# A two-helix minibinder against a Chitinophagaceae DUF5018 protein

A phenylalanine on one of the target's strands, with an arginine close by, marked one end of this site. The target was a DUF5018 domain-containing protein from Chitinophagaceae, possibly just one domain of it, and the binder was a 70-residue minibinder.

Target sequence: MKKYFALGCLLMIAVFSQSCLKRGLKDLPVFTDAKIDRFDFEYRWNDNGTFRVIRLTTSTPVVNGNSMTVTTTVPAASGTFTTAVRDQVTASNITGMCNISTAATIQPANGSPMLGLPGNYAKPVAYQVTAADGKTTITWQVQVNFVK

Starting binder: YDRRQYLQYVRQRQREILRRFRRQQRQARRQLRRQFRASGGSASAKRWFQQQLYLLQQYFYRQLRSNLRW

Structure prediction before any mutation:
Amino acid sequence: MKKYFALGCLLMIAVFSQSCLKRGLKDLPVFTDAKIDRFDFEYRWNDNGTFRVIRLTTSTPVVNGNSMTVTTTVPAASGTFTTAVRDQVTASNITGMCNISTAATIQPANGSPMLGLPGNYAKPVAYQVTAADGKTTITWQVQVNFVK
Amino acid sequence: YDRRQYLQYVRQRQREILRRFRRQQRQARRQLRRQFRASGGSASAKRWFQQQLYLLQQYFYRQLRSNLRW
Repeated sequence: MKKYFALGCLLMIAVFSQSCLKRGLKDLPVFTDAKIDRFDFEYRWNDNGTFRVIRLTTSTPVVNGNSMTVTTTVPAASGTFTTAVRDQVTASNITGMCNISTAATIQPANGSPMLGLPGNYAKPVAYQVTAADGKTTITWQVQVNFVK
Repeated sequence: YDRRQYLQYVRQRQREILRRFRRQQRQARRQLRRQFRASGGSASAKRWFQQQLYLLQQYFYRQLRSNLRW
């Protein structure tokens, strides 16, 4: 007897939960933003068998049209990031990572470095960002100003 | 708007996002394998490239979580 009261209440809740749906896919709120909000760079090295990482300090992108400039600065030598190790850091051997618009995707273009792997940023690079709508696409031309 | 249609749309976009990330992860693994072979394939080089794959996977999961939290 009491089990059927609990089952009945669950069915009533389920019915009410379904009543809020609205019409039409073209009226849906879809994100069209295809931005790169931040670049981050780090240097990775093998310290006699020990894997080590140090972060570079990277500016907020300065956007002009479909181009942007970021400045990334190598920190001062300190601890295991010795002067000798710091001397090895170049624009051609750093690892770039991005934060992009919500639900967007990003891929390298024109042979640009894969994000999350060490790569060469000494020349301008390009990244194609596709917005959450799956249609809005921007190919960003990115210049990395490398500062030691 | 129609919430059921919206959730169906979101699931479709999430599946496409996942397919794109998986494709990129496969491409990155192929690139690292090529680099490992070109380096001569020593045990030290293997550990280095395994660390790169591990960090790439962590970056990939962070991006995927952000992109799937619609």

All structures and binding changes here came from computational prediction, with nothing measured at the bench. Each variant was built on, and compared with, the best design so far, called the template. Edited residues always belong to the binder.

## The strands around target R44 and F51

S44→E changed a helix 2 serine that only grazed target N46. The variant was predicted to bind more strongly than the starting design and became the template. The glutamate hydrogen-bonded to target N46, probably because its longer side chain could reach an amide that serine fell short of.

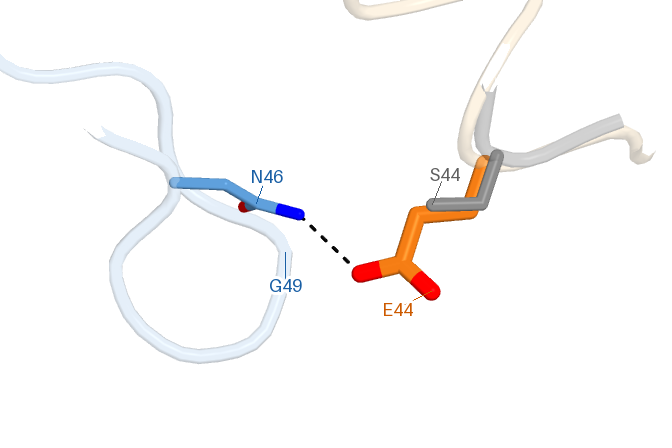
S44→E near target N46 and G49, with the old side chain in gray, the new one in orange and target residues in blue. The close-ups each come from a single predicted structure, whose polar contacts are dashed; the text counts only contacts that most of the models share.

In F21→I/Q52→E, the phenylalanine had made no lasting contact, while the glutamine had hydrogen-bonded to target R44 and rested on target P118. Predicted binding was higher, and both edits were kept. Binder I21 merely brushed target T105, but E52 formed a salt bridge with target R44 and lay against target F51 and P118. Charge pairing was the likelier source of the gain, though neither edit was tried alone. Binder Q24 and Y59 lost their hydrogen bonds to the target backbone.

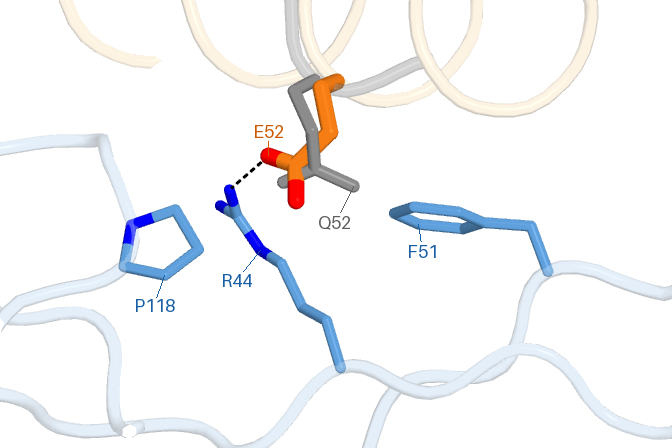
Q52→E with target R44, F51 and P118.

I17→L/R20→Q/L55→M involved both helices. The isoleucine had sat on target A103 and T105, the arginine on target T105 and T130, and the leucine on target R44 and F51. Under these edits modelled binding was worse, so the template stood. Binder L17 and M55 kept the same partners, while Q20 hydrogen-bonded to target T105 but no longer reached T130. That shorter reach may have contributed.

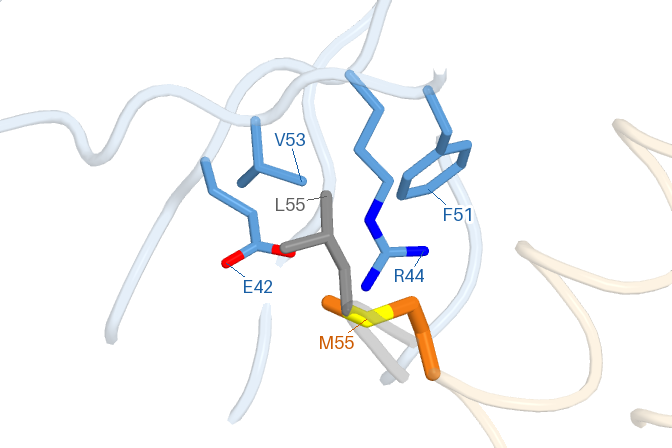
L55→M among target E42, R44, F51 and V53.

## The target's 99–104 and 132–134 stretches

R23→Q/S66→K/N67→Q replaced an arginine with no stable contact, a serine that skimmed target T102 and A103, and an asparagine that skimmed target A103. The variant showed a predicted gain in affinity and became the template. Binder Q23 stayed free, and K66 only lightly met target N99 and I100. Binder Q67 settled on target I100 and hydrogen-bonded to the backbone of target S101 and A104. Its extra methylene plausibly brought the amide within reach of that loop, though the three edits shared the result.

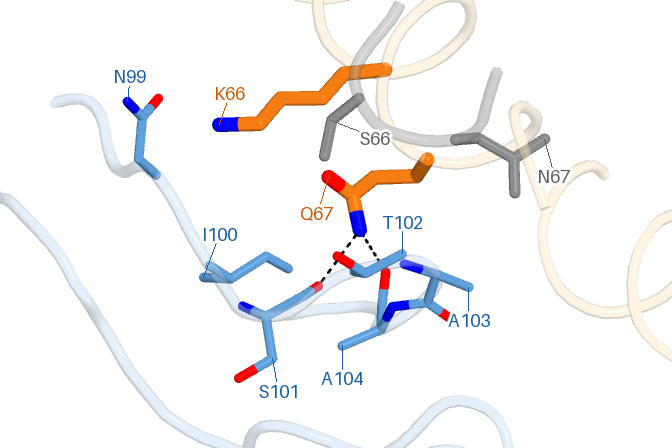
N67→Q and S66→K beside target N99 through A104.

Before R13→L/W70→F, the arginine had hydrogen-bonded to the backbone of target A132, and the tryptophan had covered target A103 and A132. Binding was predicted to be on par with the template, which was retained. Binder L13 leaned on target A132, and F70 on target F31, T102 and A103. New nonpolar contact may have offset the missing hydrogen bond and binder R20's loss of target T130.

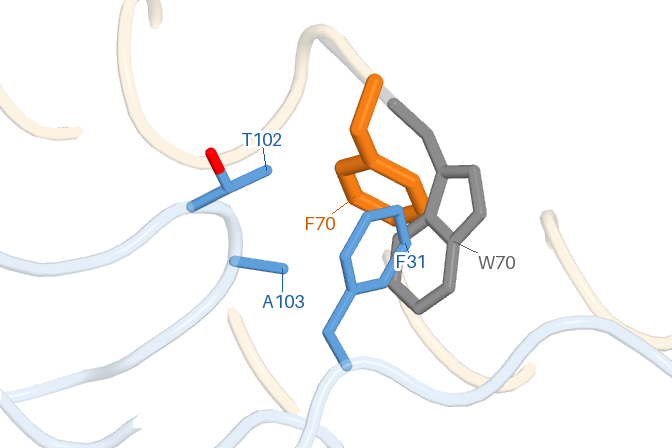
W70→F near target F31, T102 and A103, with the old binder overlaid on the new pose.

D2→P/R13→K/L32→F altered an aspartate with no regular partner, the arginine bonded to target A132, and a leucine resting on target L117. Computed binding was much lower, and the variant was dropped. Binder P2 remained free, K13 kept the backbone bond, and F32 still met target L117, so these contacts did not explain the fall. Elsewhere, binder R20 lost target T130 and Q24 left target Q107.

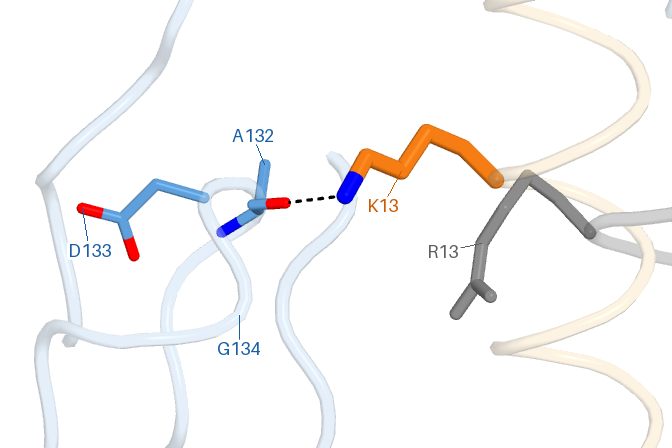
R13→K beside target A132, D133 and G134.

## Target L28 and the middle of helix 2

In Y1→H/L55→F/Q63→M, the tyrosine had lain on target L28, the leucine on target R44 and F51, and the glutamine had just reached target C98. Modelled binding was worse, and the edits were discarded. Binder H1 had no consistent contact, and M63 only grazed target I106. Binder F55 kept target F51 but traded R44 for V53. A rigid ring may have fitted this spot less well than leucine, although it was not tested separately.

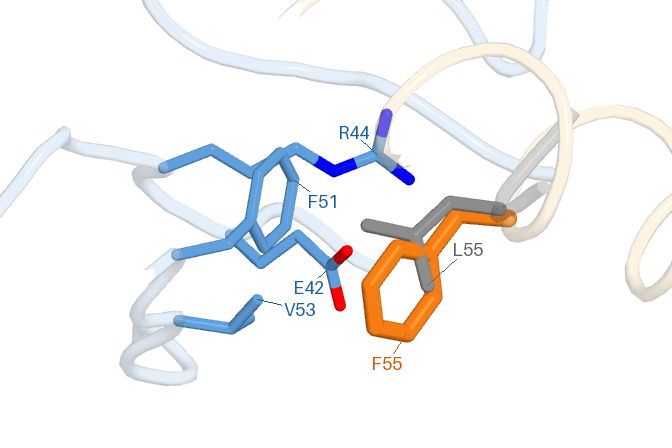
L55→F among target E42, R44, F51 and V53.

## The loops around target F31 and A132

Y1→P/R13→L again replaced the tyrosine on target L28 and the arginine bonded to target A132. The prediction was essentially no change in affinity, and the template stayed. Binder P1 held no contact, while L13 nestled against target F31 and A132. The binder shifted, moving W70 off target A132 and onto P29, F31 and T102. Neither the terminal tyrosine nor the arginine's bond appeared indispensable.

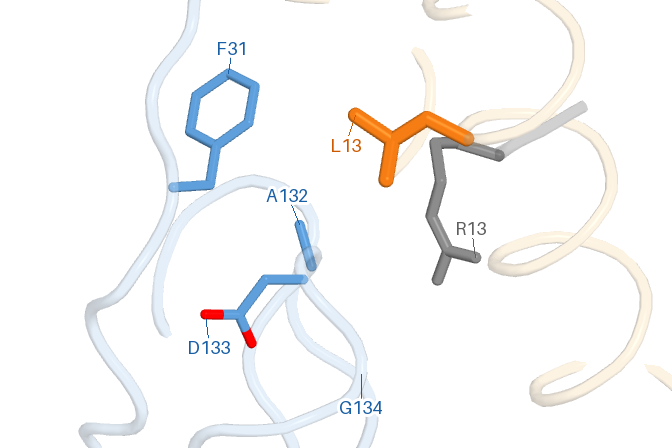
R13→L with target F31, A132, D133 and G134.

R13→H changed only the arginine that bonded to the backbone of target A132. The variant was expected to bind more weakly than the template and was set aside. Histidine found no lasting partner, the binder moved, and its R20 lost target T130. Histidine apparently offered neither the reach of arginine and lysine nor the nonpolar fit of leucine.

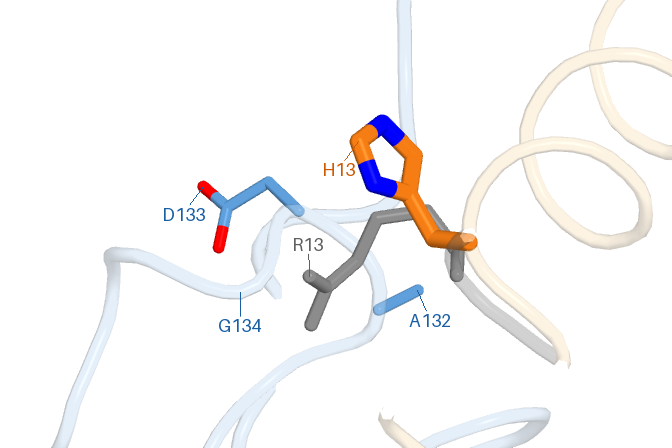
R13→H beside target A132, D133 and G134.

R13→N/Q67→F replaced that arginine along with the glutamine that touched target I100 and bonded to the backbone of target S101 and A104. Predicted binding was far lower, and neither edit was kept. Binder N13 had no stable contact, and F67, whose side chain cannot make those hydrogen bonds, simply lay on target A103. The pose shifted, and binder R20 lost its bonds to target T105 and T130. Losing polar anchors on both helices probably added up.

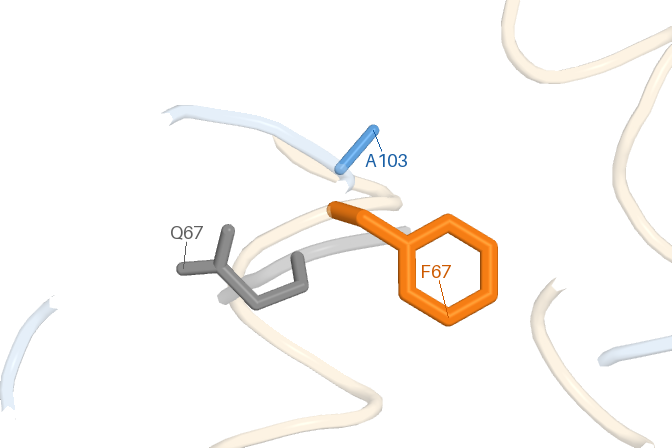
Q67→F at target A103, with the old binder overlaid on the new pose.

## The rim at target F51

Q51→A shortened a binder glutamine that rested on target F51. Modelled binding was about the same, so the glutamine stayed. Alanine still touched the ring, suggesting that the amide added little.

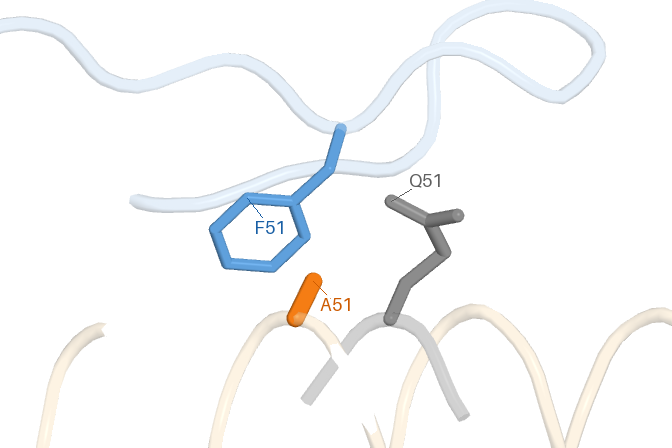
Binder Q51→A against target F51.

## Target V30, T105 and N99

In Y9→Q/I17→V/K66→Y, the tyrosine had sat on target V30, the isoleucine on target A103 and T105, and the lysine had brushed target N99 and I100. The variant showed a large predicted loss in affinity and was dropped. Binder Q9 met target L28 instead, V17 kept only target A103, and Y66 touched target N99 and hydrogen-bonded to target D37. The binder shifted, and its R13 and R20 lost the hydrogen bonds they had held in the template. Smaller side chains may have unseated helix 1, or the new tyrosine may have displaced the binder.

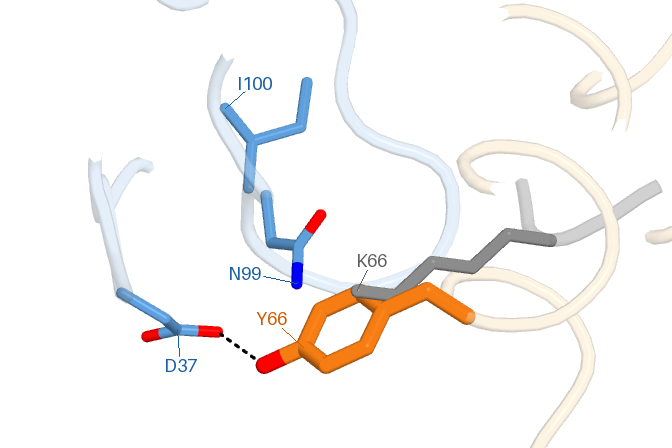
K66→Y with target D37, N99 and I100.

## Target Q107 and the 114–118 loop

Y59→F removed the hydroxyl from a tyrosine lying on target M97, L115 and G116. Binding was predicted to be much weaker than the template's, and tyrosine was retained. Phenylalanine touched the same residues, while binder R20 stopped resting on target T130 and Q67 lost its bond to target S101. The hydroxyl seemed to matter, but the local contacts did not show why: the starting design's bond from this tyrosine to the backbone of target C98 was already absent in the template.

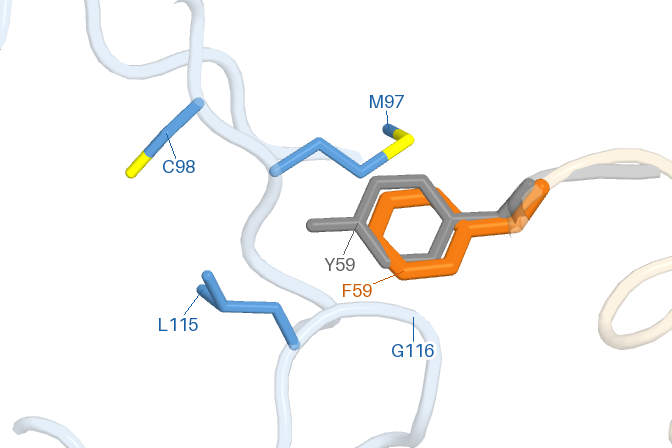
Y59→F with target M97, C98, L115 and G116.

Q24→V replaced a glutamine lying against target Q107. Computed binding held roughly steady, and the edit was not adopted. Valine kept that contact, so a polar side chain did not seem necessary here.

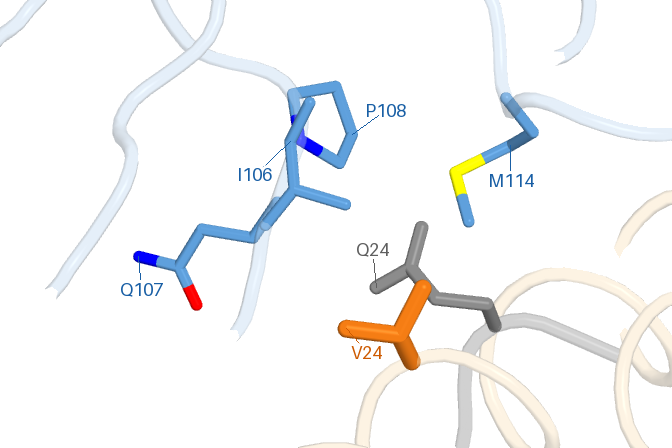
Q24→V near target I106, Q107, P108 and M114.

L56→W enlarged a leucine seated on target G116 and L117. Modelled binding was far worse, and the template stood. Tryptophan kept both partners and added a hydrogen bond to the backbone of target L115. However, the binder shifted, its R20 leaving target T130 and its Q24 leaving target Q107. The indole was probably too bulky for the template's pose.

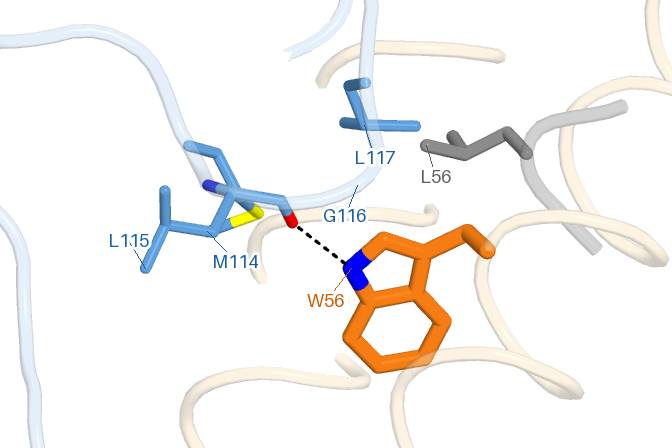
L56→W against target M114, L115, G116 and L117.

L56→M/K66→Q changed the same leucine and the lysine that skimmed target N99 and I100. The prediction was a loss in affinity, and the variant was discarded. Binder M56 touched target L117 but not G116, Q66 only grazed target N99, and R20 and Q24 again lost their partners T130 and Q107 on the target. Leucine's compact, branched shape may have suited this loop better, though the second edit could have contributed.

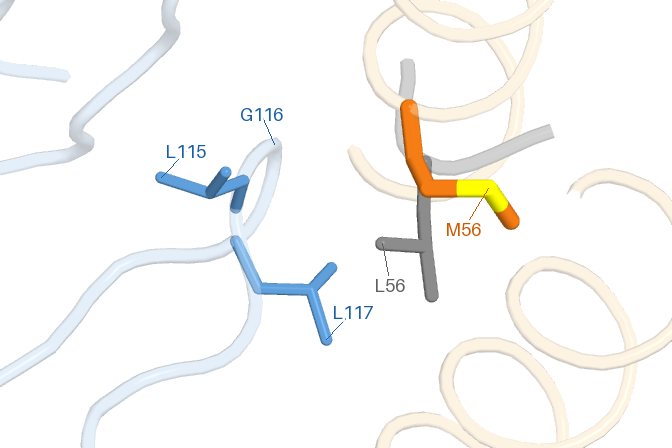
L56→M beside target L115, G116 and L117.

## What the target wanted

The best design carried F21→I/R23→Q/S44→E/Q52→E/S66→K/N67→Q. It was predicted to bind far better than the starting design, with a confidently modelled interface.

Final binder: YDRRQYLQYVRQRQREILRRIRQQQRQARRQLRRQFRASGGSAEAKRWFQQELYLLQQYFYRQLRKQLRW

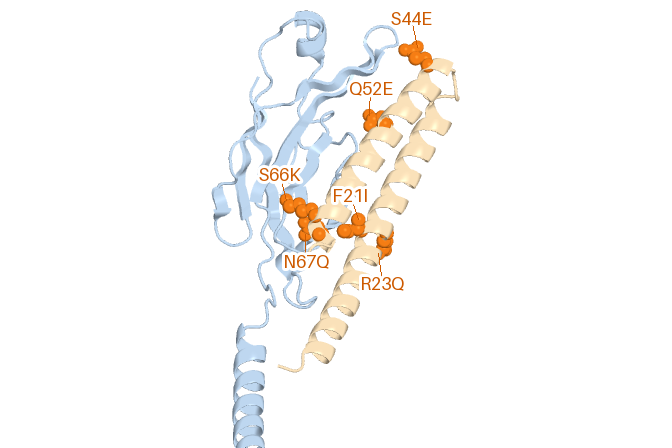
The final complex, with the target in pale blue, the binder in pale orange and side chains that differ from the start as orange spheres.

On helix 2, the predictions favored glutamate at binder position 44 for target N46, glutamate at 52 for target R44, and glutamine at 67 for the backbone of target S101 and A104. Only the first of these was isolated. They also favored leucine at 56 and tyrosine at 59 against the target loop around G116 and, less certainly, leucine at 55. Binder W48 covered target R44 through N46 and F51 but was never varied.

On helix 1, the favored design kept Y9 on target V30, I17 on target A103 and T105, and R20 bonded to target T105 and T130, though these were only changed alongside other edits. Position 13 suited arginine and appeared to accept leucine, while positions 24 and 51 tolerated small nonpolar residues.

The predictions argued against tryptophan at 56, phenylalanine at 59 and histidine at 13, and probably against losing the amide at 67. A new hydrogen bond did not rescue the variants with bulky groups at 56 or 66, in which the binder shifted away from existing contacts.